# Shaping a minibinder against an X8 domain-containing protein

The target is an X8 domain-containing protein from seed plants (Spermatophyta).

Target sequence: MLSSNGQFEEWCIADEQTPEAELQIALDWACGKGGADCRMIQENQPCYFPNTVKDHASFAFNSYYQKFKHKGATCYFSSAAIITDLDPSHHSCKFEYLP

Starting binder sequence: QIFLAGFDDDDDDDFYDLAFLERIKEQLEAEVDEIDDPKAKQLFKNFENRVESFKEAKKSGDEEKVERTARNIKIIARFLVRYLIFLRAERARQ

A model of the two together, with the target as the first chain:
């Protein structure tokens, strides 16, 4: 456990074992019809680097999950995503967690 | 009860058994219903959805997806069990 205070935070990120083609399809859906806020993974934005499908999908998946989890959304993405309790934020790229 | 009955890391092979997963699903559903906590319900929905994905992967014969999904189910289940234990401890202190 990274926290001993009983705080249980979860993020939705790309499963690194998912084939890149599947991640790309899921990323496109999340940023499009899924309604995730994908501004931060665009060029010159805090989450653009690393410029990989996996890292961009992780951000988009989490944006979608946090935004819609209380409206029935799950961390599914056709089995391309996993739940983690390890904050995936890095450098200037913050992955939100919404209670 | 699943988190009282010794659910642990050494049961990896059990997560490839659909009958086992269905039994866990029933047990977790009962625990989540009893405790009636929104976050526990959300985590259970994640678990439930992933079990359905596991069934689909098995039917399609996609062995790599079966393995990936089984591992992910274990992760979700362990997280949910830990959270349920936390909730019971919090309620015992009230």
């Amino acid at each position: 456990m990274l926290s001993s205070n009983g705080q249980f935070e979860e993020w939705c990120i790309a499963d690194e074992q998912t084939p890149e083609a599947e991640l790309q399809i899921a990323l496109d859906w999340a940023c499009g019809k899924g309604g995730a806020d994908c501004r931060m993974i665009q060029e010159n934005q805090p989450c653009y680097f690393p410029n990989t499908v996996k890292d961009h999908a992780s951000f988009a998946f989490n944006s979608y999950y946090q935004k819609f989890k209380h409206k029935g959304a799950t961390c599914y993405f056709s089995s391309a995503a996993i739940i983690t309790d390890l904050d995936p934020s890095h450098h200037s790229c913050k992955f939100e967690y919404l209670p | 009860q699943i988190f009282l009955a010794g659910f642990d890391d050494d049961d990896d092979d059990d997560f490839y058994d659909l009958a086992f997963l269905e039994r866990i699903k029933e047990q977790l559903e009962a625990e989540v219903d009893e405790i009636d906590d929104p976050k526990a319900k959300q985590l259970f929905k994640n678990f439930e959805n992933r079990v359905e994905s596991f069934k689909e992967a098995k039917k399609s014969g996609d062995e790599e997806k079966v393995e990936r999904t089984a591992r992910n189910i274990k992760i979700i289940a362990r997280f949910l069990v830990r959270y349920l234990i936390f909730l019971r401890a919090e309620r015992a202190r009230q």

All structures here are computed, and the effects on binding are predictions that no experiment has tested.

## Helices 4 and 5 across the target's surface

Step 1, S53Y+F79W, is predicted to be very harmful. In the starting binder, Ser53 rests against target Tyr76, and Phe79 against target Phe8, Glu10 and Asp85. With both enlarged, no reliable complex emerges. Crowding is plausible, though either mutation could be responsible.

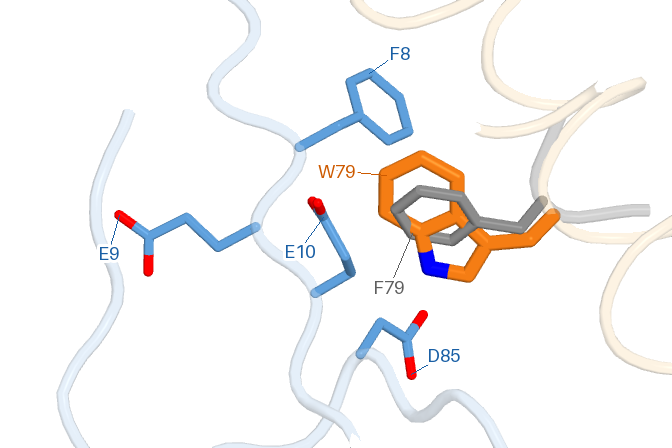
F79W beside target Phe8, Glu10 and Asp85, with the old side chain gray, the new one orange and target residues blue. The close-ups each come from a single predicted structure, whose polar contacts are dashed; only those that persist from model to model count as bonds in the text.

Step 2, K45Q+N46Y+R71T, comes out far behind in the prediction. Binder Tyr46 spreads over target Thr74, Cys75, Tyr76 and Ile83, but lacks Asn46's hydrogen bond to target Tyr65. Binder Gln45 only grazes Thr74, and Thr71 gives up arginine's salt bridge to target Asp15 and hydrogen bond to Gln17. The added aromatic packing apparently cannot compensate.

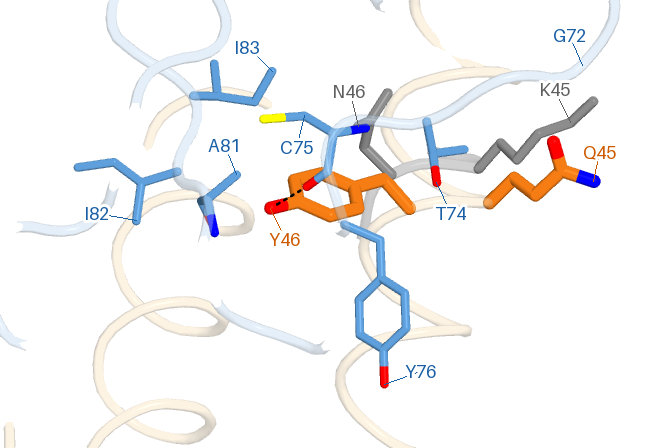
N46Y and K45Q near target Gly72, Thr74, Cys75, Tyr76 and Ile83.

In step 3, K39L+R82W+Y83I is predicted to do great harm. Binder Lys39 and Arg82 form salt bridges with target Glu10 and Asp85 respectively, while Tyr83 lies against target Phe8. The variant cannot be placed with confidence, perhaps because its hydrophobic replacements cannot pair with those acids.

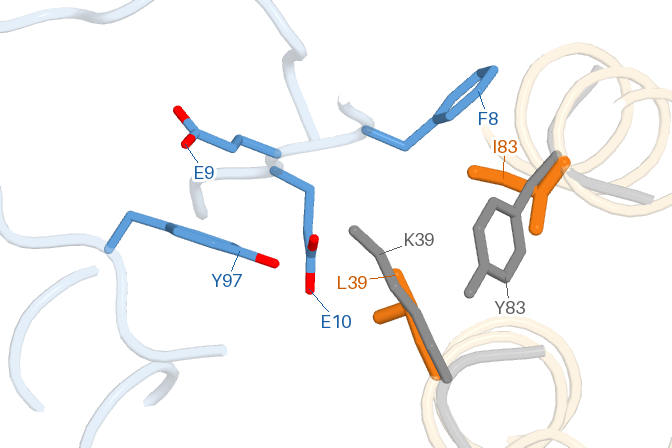
K39L and Y83I laid onto the earlier design's pose, near target Phe8, Glu10 and Tyr97.

The prediction puts step 4, R71H+F79L+F86L, behind the starting design. Binder His71 scarcely reaches target Asp15, arginine's salt-bridge partner. Both new leucines lose the phenylalanines' contact with target Phe8, although Leu79 meets target Ile83 and Asp85. Broad rings may cover this patch better, but the lost charge pair could matter too.

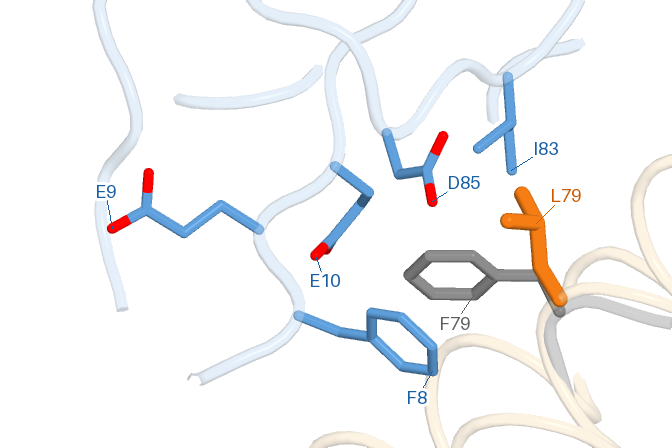
F79L among target Phe8, Glu10, Ile83 and Asp85.

Step 5, R68Y+R71K+Y83R, falls far behind in the prediction. Binder Arg68 lies along target Asp15, Gln17 and Thr18, pairs with Glu22 and hydrogen-bonds to the Ser79 backbone. Tyrosine lacks that combination of flexibility and charge, which may help explain why no dependable binding mode appears, though the other mutations also alter interface residues.

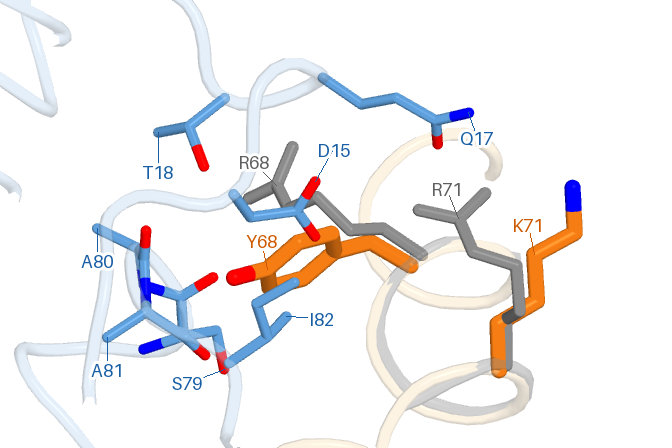
R68Y and R71K overlaid on the earlier design's pose, with target Asp15, Gln17, Thr18 and Ser79.

## Binder position 53 and target Tyr76

Step 6, S53G, is predicted to be very helpful and gives the best design so far. Serine sits against target Tyr76, whereas glycine hardly touches it. Glycine usually destabilizes a helix, but removing the side chain here may let helix 4 settle more comfortably beside the ring.

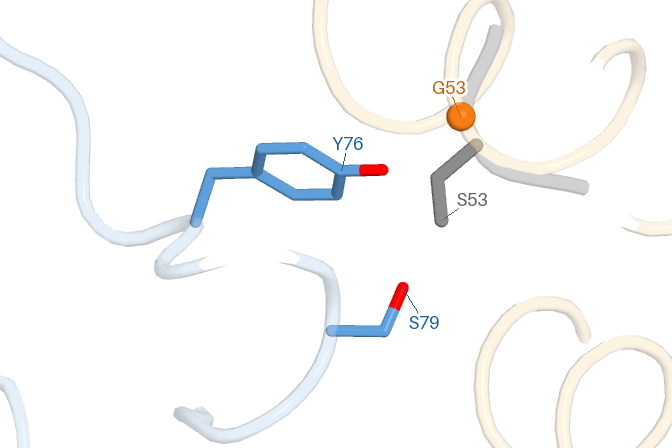
S53G beside target Tyr76 and Ser79.

Step 7, G53M, is predicted to be very harmful. Methionine restores packing against target Tyr76, so more contact need not mean a better design. Glycine outperforms both serine and methionine, suggesting that space is tight, as would also fit the tyrosine result in step 1.

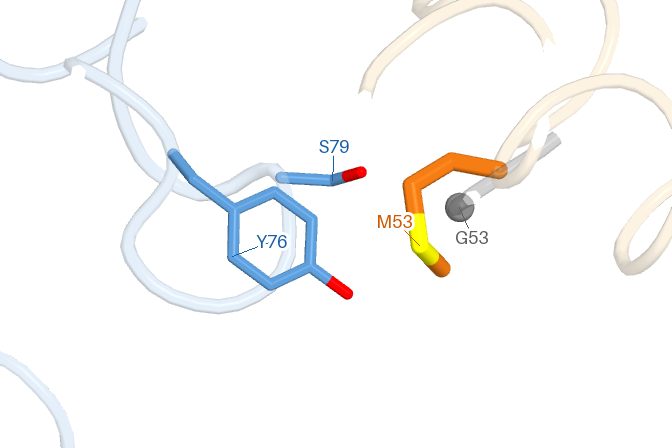
G53M beside target Tyr76 and Ser79.

## Polar contacts around target Glu22 and Thr74 to Ser79

With N46Q+R68N+F86N, step 8 lands far behind the best design so far in the prediction. The mutations lengthen binder Asn46, which hydrogen-bonds to target Tyr65 and the Cys75 backbone, remove the charge facing target Glu22, and take a ring away from target Phe8. The resulting complex is too uncertain to interpret.

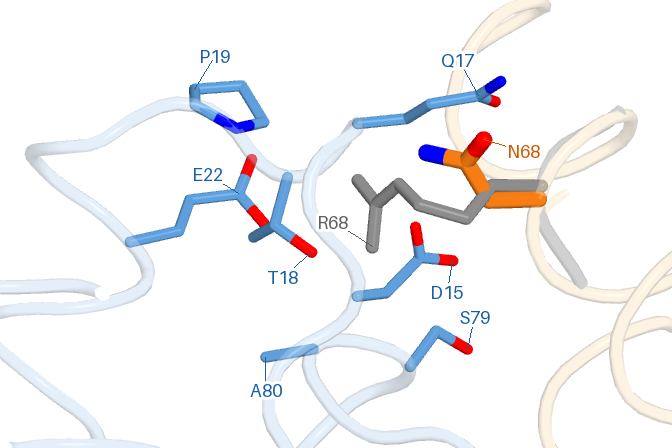
R68N placed on the earlier design's pose, near target Asp15, Thr18, Glu22 and Ser79.

Substantial harm is predicted for step 9, K65L+R68N. Binder Leu65 loses lysine's contact with target Ser78 and Ser79. Binder Asn68 merely brushes target Gln17 and Ser79, with no salt bridge to Glu22. Every replacement of Arg68 has fared badly, suggesting that its reach and charge matter, although it never changes alone.

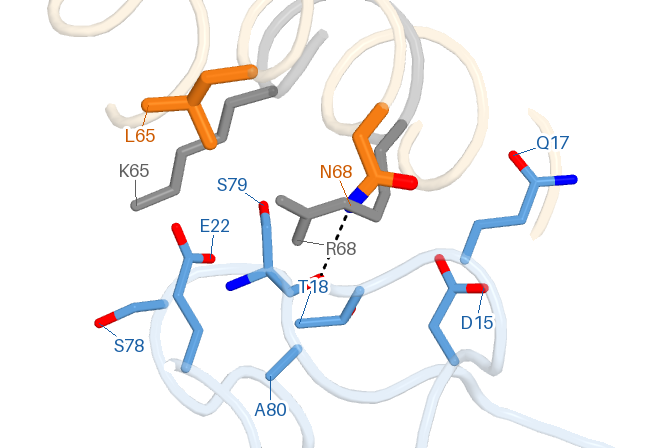
R68N and K65L facing target Gln17, Glu22, Ser78 and Ser79.

Step 10, N49Q+E90D, comes out ahead in the prediction, and both mutations are kept. Binder Gln49 retains the hydrogen bond to target Thr74 and, being one carbon longer, also reaches Tyr76. Nearby, binder Lys45 gains a hydrogen bond to the target's Gly72 backbone, while Asn46 loses its bond to target Tyr65. Binder position 90 has no lasting contact before or after, making Gln49 the likelier contributor.

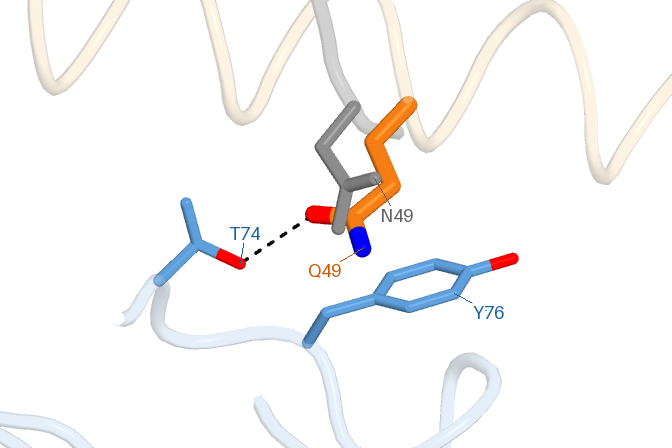
N49Q next to target Thr74 and Tyr76.

## The target's Phe8 loop and Ala81 to Ile83 strand

In step 11, K39R+Q49N is predicted to be strongly harmful. Binder Arg39 keeps the salt bridge to target Glu10 and the hydrogen bond to the Phe8 backbone, but loses lysine's bond to target Tyr97. Binder Asn49 surrenders the contact with target Tyr76. The setback exceeds the previous gain, hinting that positive charge alone is insufficient at position 39.

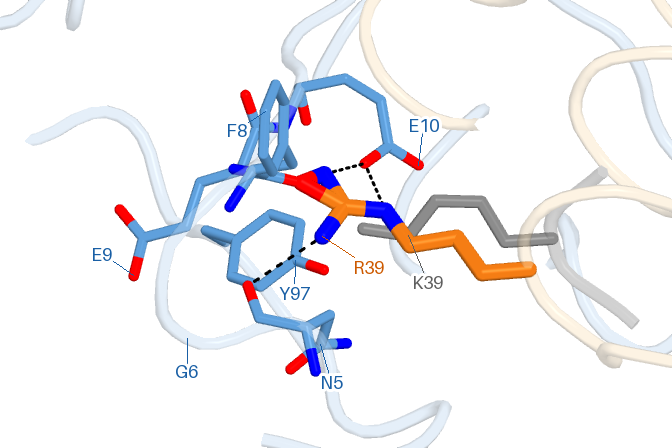
K39R with target Phe8, Glu10 and Tyr97.

Step 12, N72L+R82K, is predicted to be harmless but no improvement, and is not kept. Binder Leu72 exchanges asparagine's hydrogen bond to the target's Ser79 backbone and contact with Ile82 for packing against Asp15 and Ser79. Binder Lys82 leaves target Phe8 but preserves the salt bridge to Asp85. Gains and losses may roughly cancel.

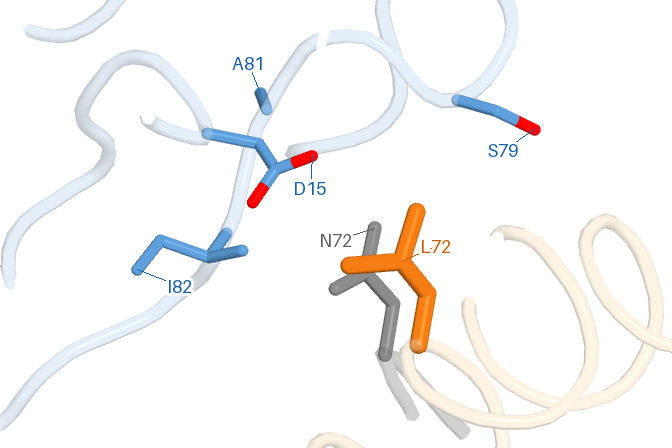
N72L among target Asp15, Ser79, Ala81 and Ile82.

The prediction places step 13, K39E+F79L+Y83E, far behind. Binder Glu39 would put a negative charge near target Glu10, replacing attraction with likely repulsion, while the other mutations remove aromatic neighbors of target Phe8. This remains an inference, since no trustworthy arrangement is found.

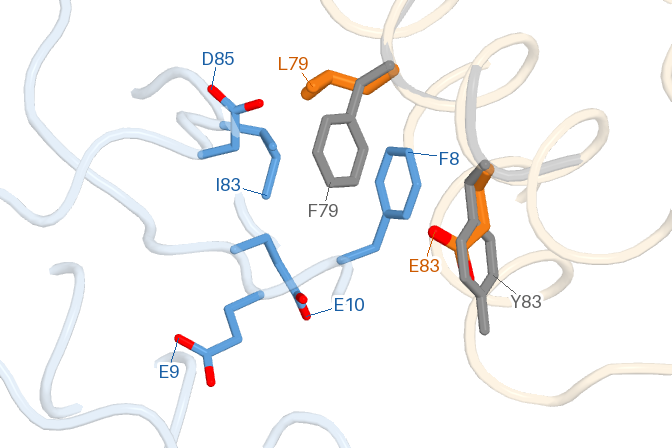
F79L and Y83E superimposed on the earlier design's pose, near target Phe8, Glu10, Ile83 and Asp85.

Step 14, N46I+N72Y, trails by a wide margin in the prediction. Binder Ile46 touches target Tyr65, Thr74 and Ile83, but its side chain cannot hydrogen-bond to the Cys75 backbone as asparagine does. Binder Arg50 loses its bond there too. Binder Tyr72 bonds to target Asp15 instead of the Ser79 backbone. Leaving these backbone groups without their binder partners may be costly.

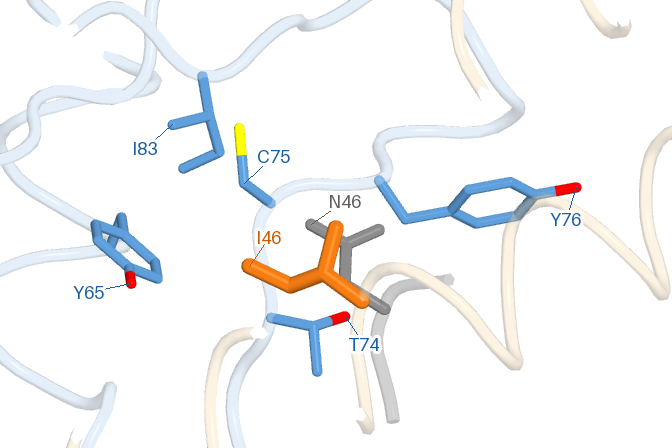
N46I near target Tyr65, Thr74, Cys75 and Ile83.

## The contact helices and neighboring helix 3

Step 15, Q42N+R50L+Y83L, is predicted to be helpful and becomes the best design so far. Binder Asn42 keeps glutamine's hydrogen bonds to the backbone of target Lys69 and Ala73, and Leu83 still meets target Phe8. Binder Leu50 gives up arginine's bonds to the target's Cys75 and Ala81 backbone, stays against Tyr76 and adds contact with Ser79. A compact hydrophobic group may suit this spot, but the credit cannot be divided.

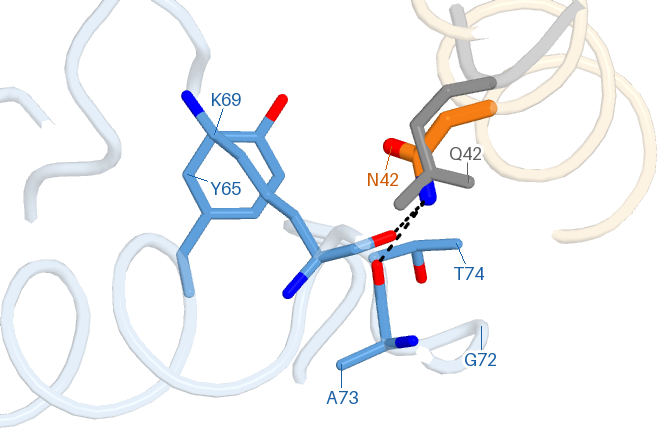
Q42N beside target Tyr65, Lys69 and Ala73.

Step 16, A30P, comes out level in the prediction and is not carried forward. Neither alanine nor proline at this position in binder helix 3 makes sustained contact with the target. Proline often disrupts helices, but lying outside the interface may make it tolerable.

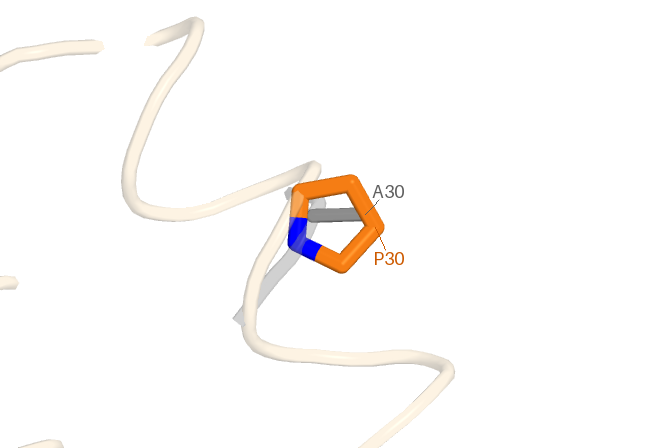
A30P, with no target residue close enough to be drawn.

For step 17, N72E+F79L, the prediction is severe harm. Binder Asn72 hydrogen-bonds to target Ser79 and rests on Ile82, while Phe79 spans target Phe8, Glu10, Ile83 and Asp85. The variant has no convincing placement. Glutamate may be repelled by nearby target Asp15, and leucine may cover too little of the ring's patch.

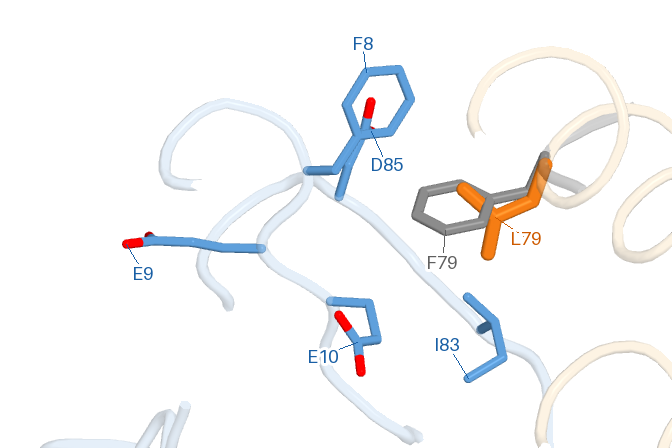
F79L set onto the earlier design's pose, with target Phe8, Glu10, Ile83 and Asp85.

## The interface as a whole

The best design overall comes from step 15 and is far ahead of the start in the prediction. It carries Q42N+N49Q+R50L+S53G+Y83L+E90D.

Final binder sequence: QIFLAGFDDDDDDDFYDLAFLERIKEQLEAEVDEIDDPKAKNLFKNFEQLVEGFKEAKKSGDEEKVERTARNIKIIARFLVRLLIFLRADRARQ

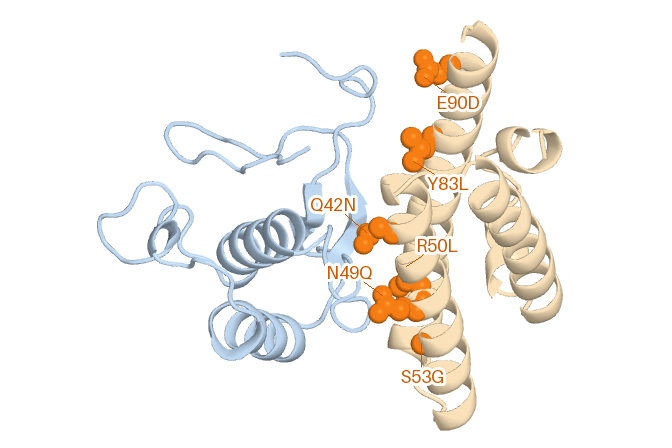
The final complex, with the target pale blue, the binder pale orange and side chains that differ from the start as orange spheres.

Along binder helix 4, the predictions favor hydrogen-bonding amides: Asn42 and Asn46 for the target's loop backbone, and Gln49 for target Thr74 and packing against Tyr76. Beside that ring, leucine fits at binder position 50, and glycine at 53 provides the only gain traced to a single mutation.

Opposite the target's acids, they favor positive side chains: binder Lys39 for Glu10, Arg68 for Glu22, and arginine or apparently lysine at 82 for Asp85. Around target Phe8, they favor hydrophobic cover from binder Phe79, Leu83 and Phe86. Binder position 72 appears to accept asparagine or leucine against target Ser79.

The clearest thing to avoid is bulk at binder position 53. On the less direct evidence of combined mutations, the predictions also discourage replacing the binder's Lys39, Asn46, Arg68 or Phe79, or putting acidic side chains at positions 39, 72 and 83.